The target is a putative restriction endonuclease domain-containing protein from bacteria, and the sequence shown may be only one domain of it.

Target sequence: MSTQPVRRLSPAEYLAIERAADFKSEFYAGEMFAMAGASRKHNLITLNVGAELRSALKNRTCEVYPSDMRVKVEATGLYTYPDVVVVCDPPEFDDQHADTLLNPTVLIEVLSDSTERYDRGRKSGHFRRIPSLKEYVLVAQNEPRIEHFARQAGEHWLLTDAAGPDAVLELPALDCKLSLAEIYARVEFDPADPQSPSEPTEPRRPPR

Starting binder, a 77-residue minibinder: MRLSYLEFYRKLQRKYGSDFFDEDADFPYFLAILLFFLSRKRINPHEYFDGADSEEEVYDRLERDFLRYLRKRRRRR

Computed backbone of the complex, before any changes:
């Protein structure tokens, strides 16, 4: 009884399955992956980001998509659902179904415990292979912090951080700025952070 | 933490043998039955991540539910 190589899915087989399914899945190298659910905090941040971008871009031709726009990385064969997708050029799709975007301008991921290592590592490597992609954004959900990667000349990417509730995320490719206060509106951070609202005014003990 | 349907199939093959499913079934056919099971039971696969401490736990939860389904399916055939 042979344990011979298992036949993998083609992209066409994946898409046929995915389009008929009641739930989303990602695809890479012949494998389909179930997606983890999104927490309350993840959902709030994602919607806040989308809403702020929609408002900031109202006088531009850019389109802002929520997490239901499938993105294909042609160079690597990854199919995935980024949390927020912005496309400022005429959208290009993989086929006549118009459900798989090829040319995002900006991709935004809201980090979760289950995805953070993948989003920072292998997934970012895939996205850097998208010729149209100018910016890649990682939004923390456990503190008011955003990492911003901007494409430079010569295949270089510039990393900058925006941290703190009064900070501003600049998105040069979109000619807009987003307040972290709005991105994190109504988001509460873990109780281990001593900056919880309504705390009494007693001095805090310094960290050891 | 990720749930790969191919790795799930390989896990079941290692644990129960290459004939654990239908005779001559390949991975795409296995996957079709697995996804049909999830859809019929109205299980969104992300539910298997809730409260799981490891990928192994996610796979074990899916295995428990799917094997129960396969036992019932076998009786109908």
């Amino acid at each position: 009884m042979s344990t011979q190589p298992v036949r993998r899915l083609s992209p066409a087989e994946y898409l046929a399955i995915e389009r008929a399914a009641d739930f989303k899945s990602e695809f890479y190298a012949g494998e389909m992956f179930a997606m983890a659910g999104a927490s309350r905090k993840h959902n709030l941040i994602t919607l806040n980001v989308g809403a702020e971008l929609r408002s900031a871009l109202k006088n531009r031709t850019c389109e802002v998509y929520p997490s239901d726009m499938r993105v294909k990385v042609e160079a690597t064969g990854l199919y995935t659902y980024p949390d927020v997708v912005v496309v400022c050029d005429p959208p290009e799709f993989d086929d006549q179904h118009a459900d798989t975007l090829l040319n995002p301008t900006v991709l935004i991921e809201v980090l979760s415990d289950s995805t953070e290592r993948y989003d920072r590592g292998r997934k970012s490597g895939h996205f850097r292979r998208i010729p149209s992609l100018k910016e890649y954004v990682l939004v923390a959900q456990n503190e008011p912090r955003i990492e911003h990667f901007a494409r430079q000349a010569g295949e270089h990417w510039l990393l900058t951080d925006a941290a703190g509730p009064d900070a501003v995320l600049e998105l040069p490719a979109l000619d807009c700025k987003l307040s972290l206060a709005e991105i994190y509106a109504r988001v509460e951070f873990d109780p281990a952070d001593p900056q919880s609202p309504s705390e009494p005014t007693e001095p805090r003990r310094p960290p050891r | 933490m990720r749930l790969s349907y191919l790795e799930f199939y390989r896990k079941l093959q290692r644990k129960y043998g290459s004939d654990f499913f239908d005779e001559d079934a390949d991975f795409p056919y296995f996957l079709a039955i697995l996804l049909f099971f999830l859809s019929r039971k109205r299980i969104n696969p992300h539910e298997y991540f809730d409260g799981a401490d490891s990928e192994e736990e996610v796979y074990d939860r899916l295995e428990r539910d799917f094997l129960r389904y396969l036992r019932k399916r076998r009786r109908r055939r």

Every structure and every verdict on binding below was computed, and none has been tested in an experiment.

### Variant 1: positions 3, 43 and 49

The first variant combined three edits to the starting design: L to A at position 3, I to V at position 43 and F to N at position 49. L3 sits in the binder's N-terminal loop, where its backbone hydrogen-bonded to the backbone of target A34 and its side chain rested against the same residue. I43, in a later loop, only grazed target F23. F49, in the third helix, covered target A36.

The variant is predicted to weaken binding greatly, so the starting design remained the best so far. The model did not settle on a trustworthy placement, which leaves no new contacts to read. A likely reason is the loss of nonpolar surface at positions 3 and 49, where a small side chain and a polar one faced alanines, but the edits were not separated.

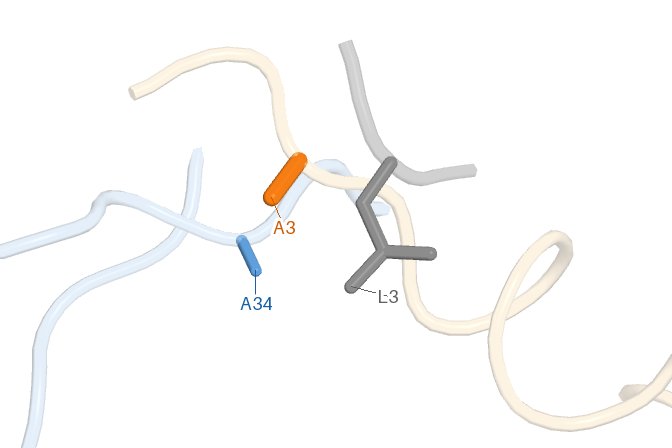
L3A beside target residue A34, with the old side chain in gray, the new one in orange and the target's residues in blue. These views use one predicted model apiece and draw its polar contacts as dashes; some don't hold up in repeat predictions, and the text doesn't count them.

### Variant 2: positions 6 and 49

Two edits were made to the starting design: L to Y at position 6 and F to I at position 49. L6, on the first helix, lay against target V6, R8 and E31. F49 again started from its contact with A36.

This pair is expected to help, and both edits were carried forward. Y6 kept all three of L6's neighbors and added a side-chain hydrogen bond to the backbone of V6. I49 reached A34 as well as A36. Elsewhere, the binder's R10 now touched V6 and its D50 hydrogen-bonded to the backbone of G37, while L35 and L38 lost their contact with F23. Tyrosine probably suits position 6 because it offers both an aromatic ring and a polar hydroxyl, though the gain cannot be divided between the two edits.

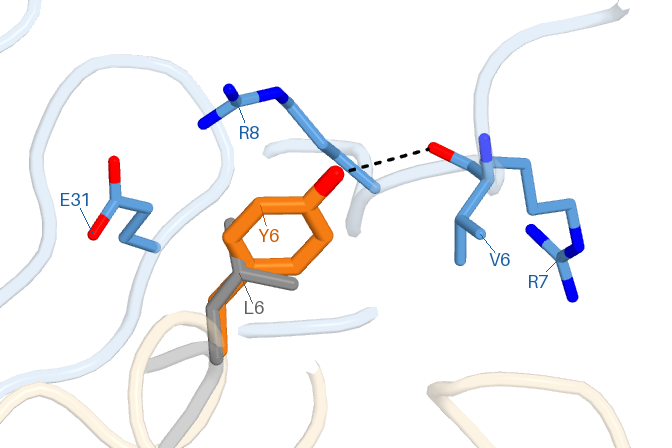
L6Y beside target residues V6, R7, R8 and E31.

### Variant 3: positions 7 and 45

The next edits to the best design so far were E to H at position 7 and P to N at position 45. E7, on the first helix, sat near target E31, a pairing of like charges. P45, at the third helix, made nonpolar contact with target F23 and A34.

By the model, the variant is much less likely to bind, and neither edit was kept. H7 only skimmed E31, and N45 had little hold on F23 and none on A34. L35 and L38 regained F23 and S39 met D22, but D26 lost its salt bridge with target R7, and P28 lost R7 and L9. One plausible reason is that polar asparagine is a poor substitute for proline against F23 and A34. The effect of H7 remains unknown.

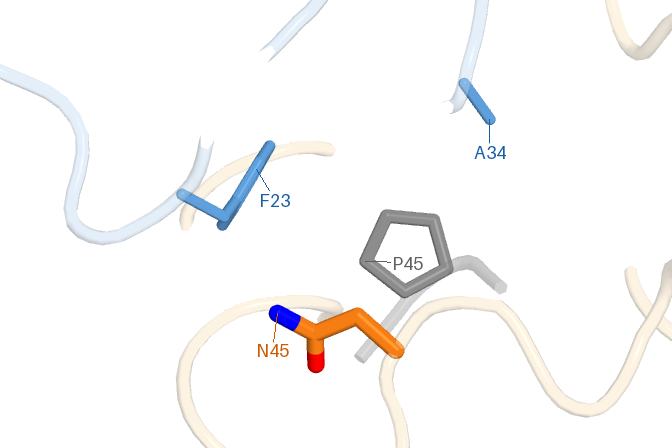
P45N beside target residues F23 and A34.

### Variant 4: positions 6 and 46

Here Y became R at position 6 and H became S at position 46. Y6 held the side-chain hydrogen bond to the backbone of V6 and lay against V6, R8 and E31. H46, on the third helix, touched target A36 and G37.

The pair is predicted to be tolerated, with binding about the same, and the best design so far was left unchanged. R6 preserved the hydrogen bond and the neighbors of Y6, adding a salt bridge with E31 but also bringing its positive charge close to R8. S46 kept A36 and gave up G37. The salt bridge between D26 and R7 disappeared, as did L31's contact with L9. The attraction to E31 may have been offset by repulsion from R8.

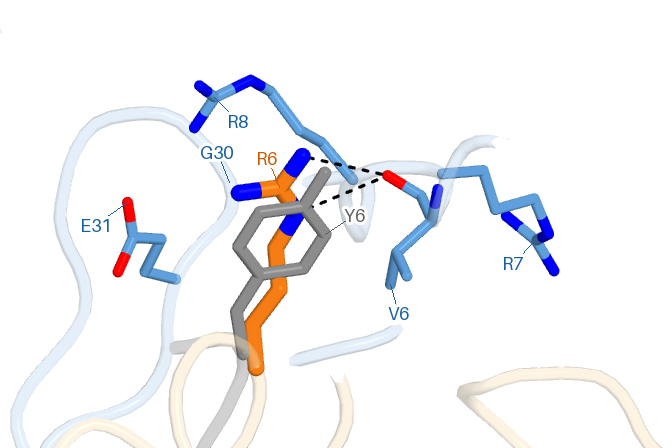
Y6R beside target residues V6, R7, R8, G30 and E31.

### Variant 5: positions 10 and 44

This variant changed R to L at position 10 and N to M at position 44. R10, on the first helix, lay along target V6. N44, in the loop before the third helix, touched F23.

Together the edits are predicted to be strongly damaging, and they were dropped. Yet L10 still met V6 and M44 still met F23. L31 gained I17 and L38 gained F23, while P45 lost A34. These contacts do not account for so large a fall, and the variant does not show which edit was responsible.

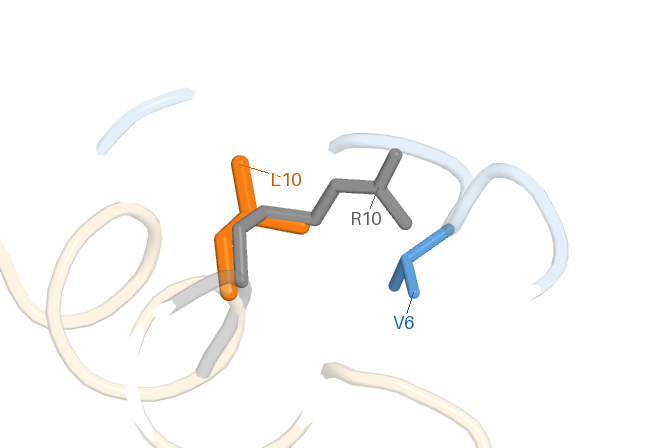
R10L beside target residue V6.

### Variant 6: positions 27 and 31

Two neighbors on the second helix were edited: F to M at position 27 and L to E at position 31. In the best design so far, both side chains rested on target L9.

A large loss of binding is predicted, so F27 and L31 stayed. No dependable placement emerged, and the new contacts are unknown. The likeliest problem is the charge of E31 on the binder, which would be poorly matched to nonpolar L9. The separate effect of methionine at position 27 cannot be judged.

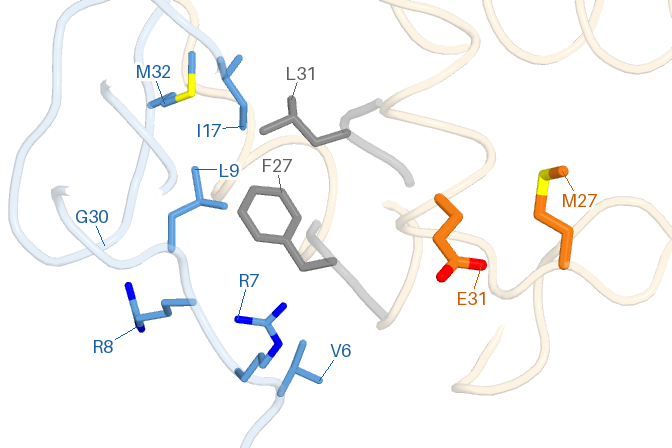
F27M and L31E, with the variant laid onto the earlier design's pose, near target residues V6, R7, R8, L9, I17, G30 and M32.

### Variant 7: positions 5 and 6

Adjacent first-helix residues changed here: Y to L at position 5 and Y to K at position 6. The backbone of Y5 hydrogen-bonded to that of target M32, and its side chain covered M32 and A34. Y6 still had its hydrogen bond to the backbone of V6 and its contacts with V6, R8 and E31.

The double edit is expected to hurt badly, and both tyrosines were retained. The model gave no pose firm enough to show what L5 or K6 would touch. Losing two aromatic rings at once may be the cause, but which ring matters more is unresolved.

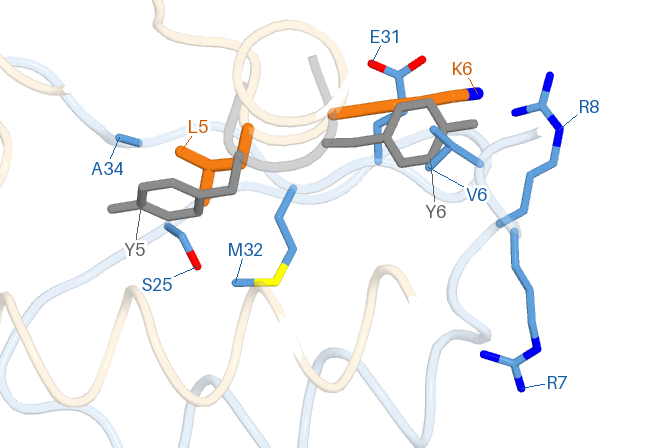
Y5L and Y6K near target residues V6, R7, R8, S25, E31, M32 and A34.

### Variant 8: positions 4, 26 and 50

Three loop residues were edited: S to D at position 4, D to L at position 26 and D to E at position 50. S4 hydrogen-bonded to target E31 and lay against F33. D26 formed a salt bridge with R7, and the side chain of D50 hydrogen-bonded to the backbone of G37.

The model rates this variant far less likely to bind, and the best design so far stood. Its placement was too uncertain for contacts to be compared. Charge offers a reasonable explanation: D4 would put a negative group near E31, while L26 could not form a salt bridge with R7. The smaller change at position 50 cannot be assessed from this combination.

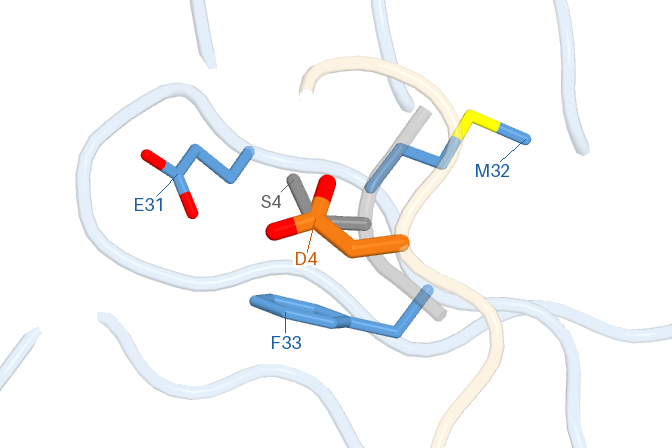
S4D beside target residues E31, M32 and F33.

### Variant 9: positions 2 and 26

The edits were R to I at position 2 and D to V at position 26, both in loops. R2 formed a salt bridge with target E26 and also lay against F33 and Y118. D26 was paired with R7.

Binding is predicted to weaken greatly, and R2 and D26 were kept. The modelled complex was again too unsure to yield new contacts. Isoleucine and valine carry no charge, so neither could replace the salt bridge it removed, which probably contributed to the fall.

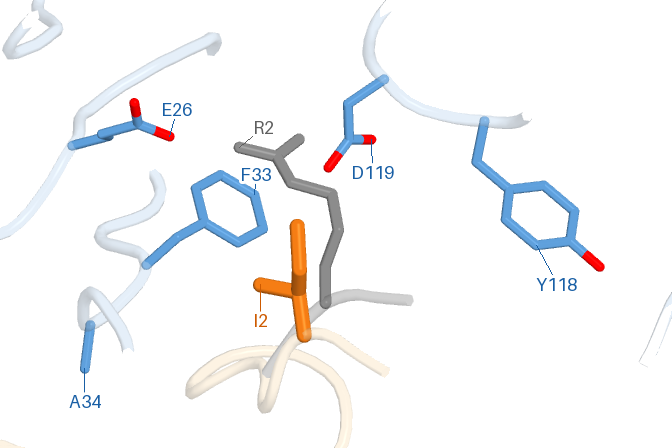
R2I near target residues E26, F33, A34, Y118 and D119.

### Variant 10: positions 6 and 31

Glutamate was placed at two positions, through Y to E at position 6 and L to E at position 31. Y6 had its usual contacts with V6, R8 and E31, including the hydrogen bond to V6's backbone. L31 lay on target L9.

The result is predicted to be severely damaging, and nothing was carried forward. With no reliable pose, the fate of the old contacts cannot be followed. A negative charge suits neither site well, since position 6 is close to target E31 and position 31 faces a leucine.

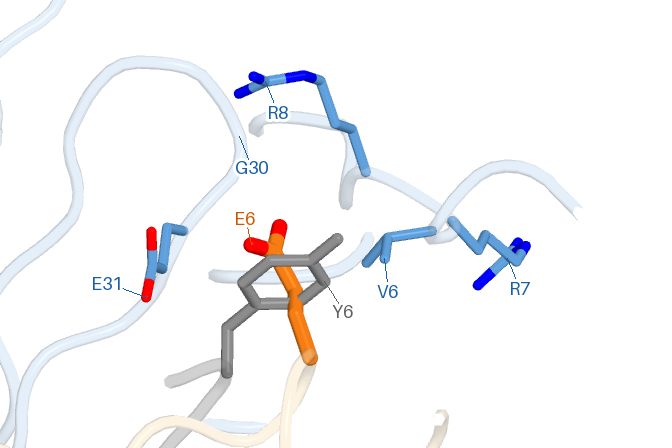
Y6E near target residues V6, R7, R8, G30 and E31.

### Variant 11: positions 7 and 31

E became L at position 7, and L became F at position 31. The first edit removed the like-charge pairing with target E31. The second replaced the leucine resting on L9 with a larger, aromatic side chain.

Even so, the variant is much less likely to bind, by the model, and the best design so far kept E7 and L31. Its pose could not be trusted, so the cause is unclear. Relief of charge repulsion at position 7 would have been expected to help, and it evidently did not rescue the combination.

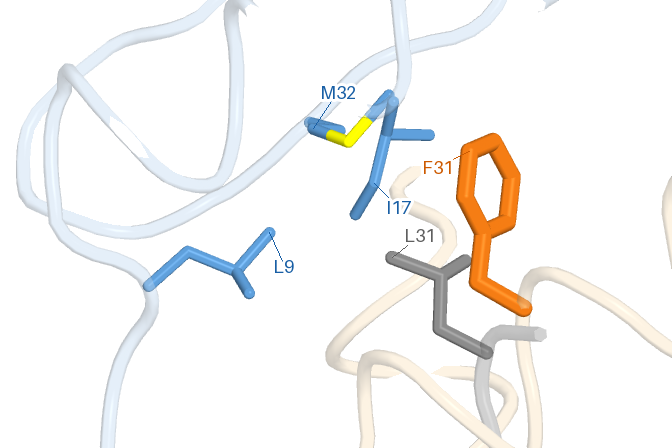
L31F near target residues L9, I17 and M32.

### Variant 12: positions 27 and 43

Here F was changed to I at position 27 and I to V at position 43. F27 touched target L9, while I43 made only slight contact with F23.

The variant is predicted to bind far more weakly, and both original residues stayed. I27 met V6 instead of L9, and V43 remained at the fringe of F23. L31 gained I17, L38 gained F23 and S39 gained D22. Against that, I49 lost A34 and A36, and D50 lost its hydrogen bond to G37. The smaller, nonaromatic side chain at position 27 may have been a poor replacement, given that position 43 hardly changed, but the edits were not tested apart.

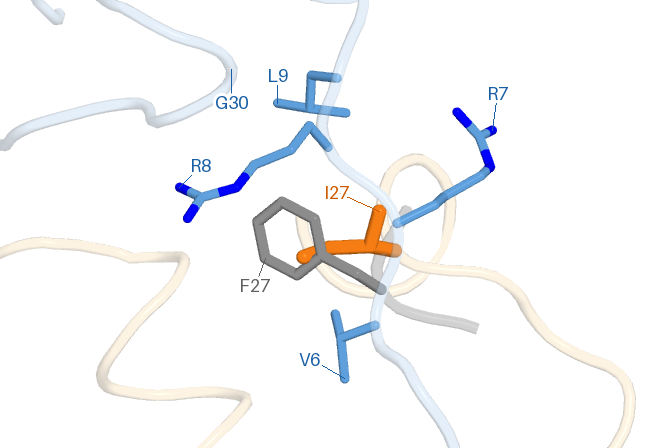
F27I near target residues V6, R7, R8, L9 and G30.

### Variant 13: positions 5 and 31

This time Y became G at position 5 and L became M at position 31. Y5 joined its backbone to that of M32 and covered M32 and A34 with its side chain. L31 touched L9.

A large drop in binding is predicted, so the edits were left behind. The model offered no settled interface to examine. Glycine has no side chain with which to cover M32 and A34, a likely part of the problem. What methionine did at position 31 is hidden by that change.

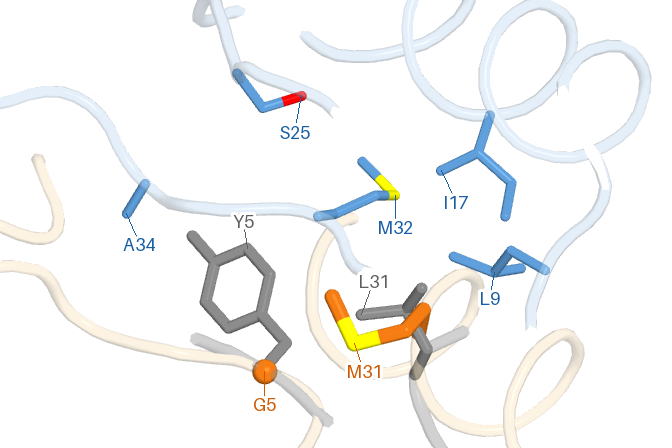
Y5G and L31M near target residues L9, I17, S25, M32 and A34.

### Variant 14: positions 1, 3 and 27

Three edits were combined: M to Y at position 1, L to F at position 3 and F to T at position 27. The backbone of M1 hydrogen-bonded to that of target S114. L3 paired with A34 through its backbone and touched it with its side chain, and F27 lay on L9.

The combination is expected to hurt greatly, and the best design so far was unchanged. No placement was secure enough to reveal replacement contacts. Threonine is smaller and more polar than phenylalanine, so it may have covered L9 poorly, but the two N-terminal edits could also have contributed.

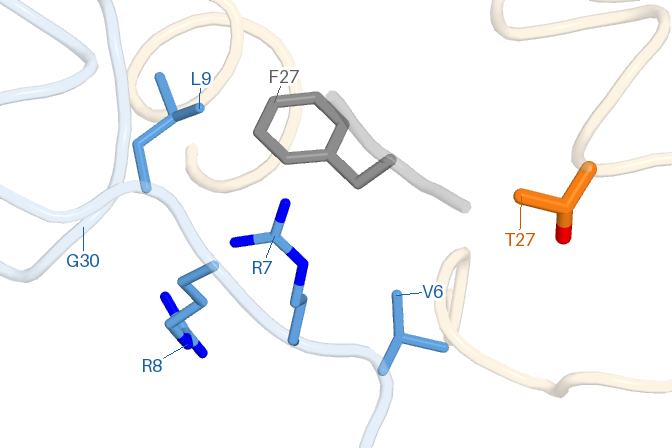
F27T, with the variant laid onto the earlier design's pose, near target residues V6, R7, R8, L9 and G30.

### Variant 15: positions 44 and 68

N became R at position 44, and R became K at position 68. N44 touched F23 from its loop. R68, on the fourth helix, had no steady contact with the target.

The variant is predicted to weaken binding, though not drastically, and neither edit was adopted. R44 had only slight contact with D22 and F23, and K68 still had no regular partner. L35 and L38 gained F23, but P45 lost A34. The weaker contact at position 44 is the more likely cause, because position 68 lay away from the interface before and after.

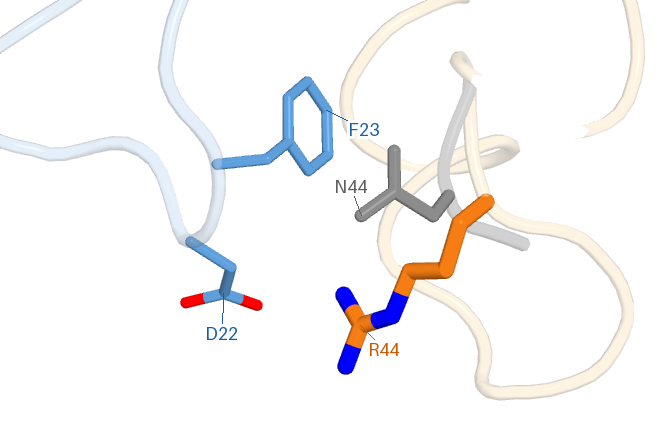
N44R beside target residues D22 and F23.

### Variant 16: positions 3, 13 and 35

The edits were L to I at position 3, Q to R at position 13 and L to F at position 35. L3 had its backbone pairing and side-chain contact with A34. Q13, on the first helix, was at the edge of V6, and L35, on the second, was at the edge of I17.

Together they are predicted to be advantageous, and all three were carried forward. I3 kept both contacts with A34, and R13 lay more fully against V6. F35 reached I17, A21, F23 and M32. Y5 also gained F33, L31 gained I17 and L38 gained F23, while R10 lost V6, N44 lost F23 and P45 lost A34. The larger aromatic side chain at position 35 probably helped by covering more nonpolar surface, although the three edits were not separated.

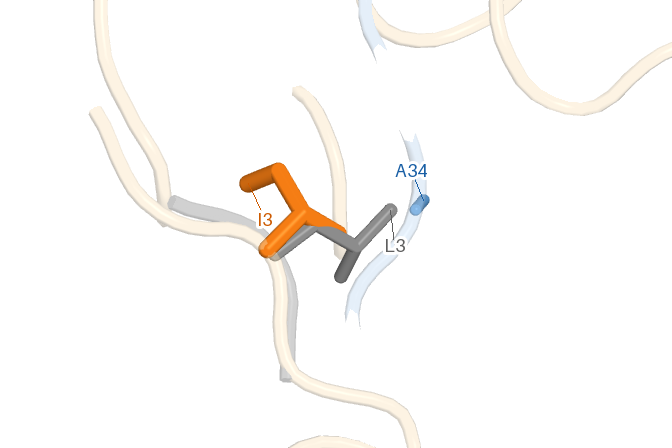
L3I beside target residue A34.

### Variant 17: positions 21 and 46

F became L at position 21, and H became S at position 46. F21, in the loop after the first helix, had no steady target contact. H46 touched A36 and G37.

The pair is predicted to strengthen binding, and both edits joined the best design so far. L21 still had no regular target partner, and S46 kept A36 while giving up G37. Those contacts do not explain the gain. S46 had also appeared in the variant with R6, which was predicted to bind about as well as its parent, so serine at this position cannot be given the credit alone.

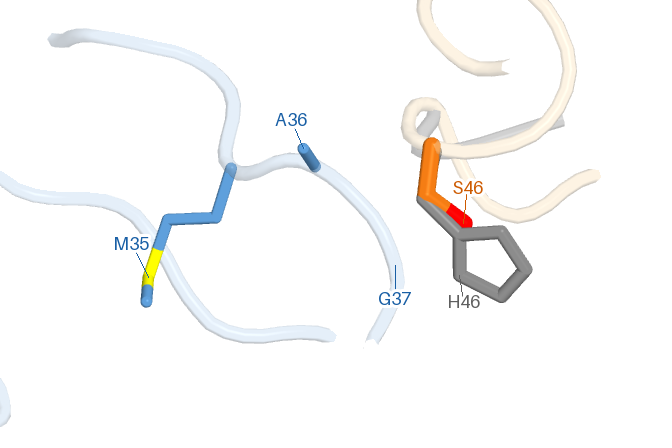
H46S beside target residues M35, A36 and G37.

### The resulting design

The best design overall is the one that gained L21 and S46. It differs from the start by L3I, L6Y, Q13R, F21L, L35F, H46S and F49I, and is predicted to bind far more strongly.

Final binder sequence: MRISYYEFYRKLRRKYGSDFLDEDADFPYFLAILFFFLSRKRINPSEYIDGADSEEEVYDRLERDFLRYLRKRRRRR

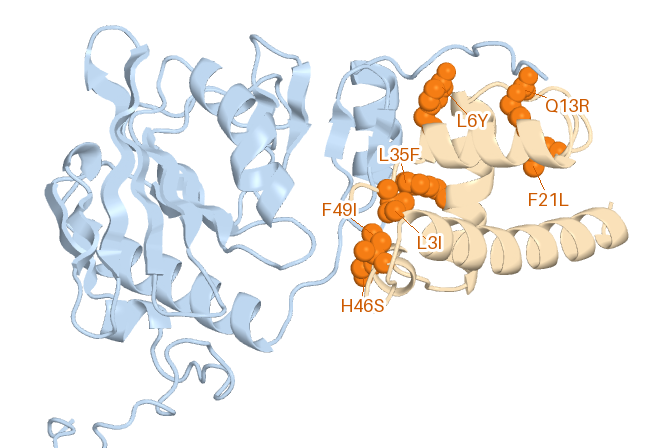
The whole final complex, with the target in pale blue, the binder in pale orange and the side chains that differ from the start as orange spheres.

### What this target wants from a binder

The predictions favor an N-terminal stretch that pairs its backbone with the target at positions 1, 3 and 5. Within it, R2 faces E26 and S4 faces E31, so positive charge suits the first, and added negative charge is best avoided at the second. Isoleucine and leucine both served at position 3. Y5 is worth keeping over M32 and A34, since both variants that replaced it were predicted to be much weaker, each with a second edit.

At position 6, the model favors tyrosine. Arginine was tolerated alongside S46, whereas lysine and glutamate appeared only in combinations that fared badly.

The second helix calls for nonpolar side chains facing L9, I17, A21, F23 and M32. F27 and L31 look best left alone, because every variant that changed either was predicted to be far weaker, though always with another edit present. At position 35, phenylalanine belonged to a favorable set.

On the third helix, P45 and a nonpolar residue at position 49 are the safer choices, with polar asparagine best avoided at both. D26 can pair with R7, yet one variant lost that salt bridge and was predicted to do about as well, so it may help without being essential. Position 44 favored its original asparagine over methionine and arginine, again only in paired edits. Testing these edits singly would show which of them matter.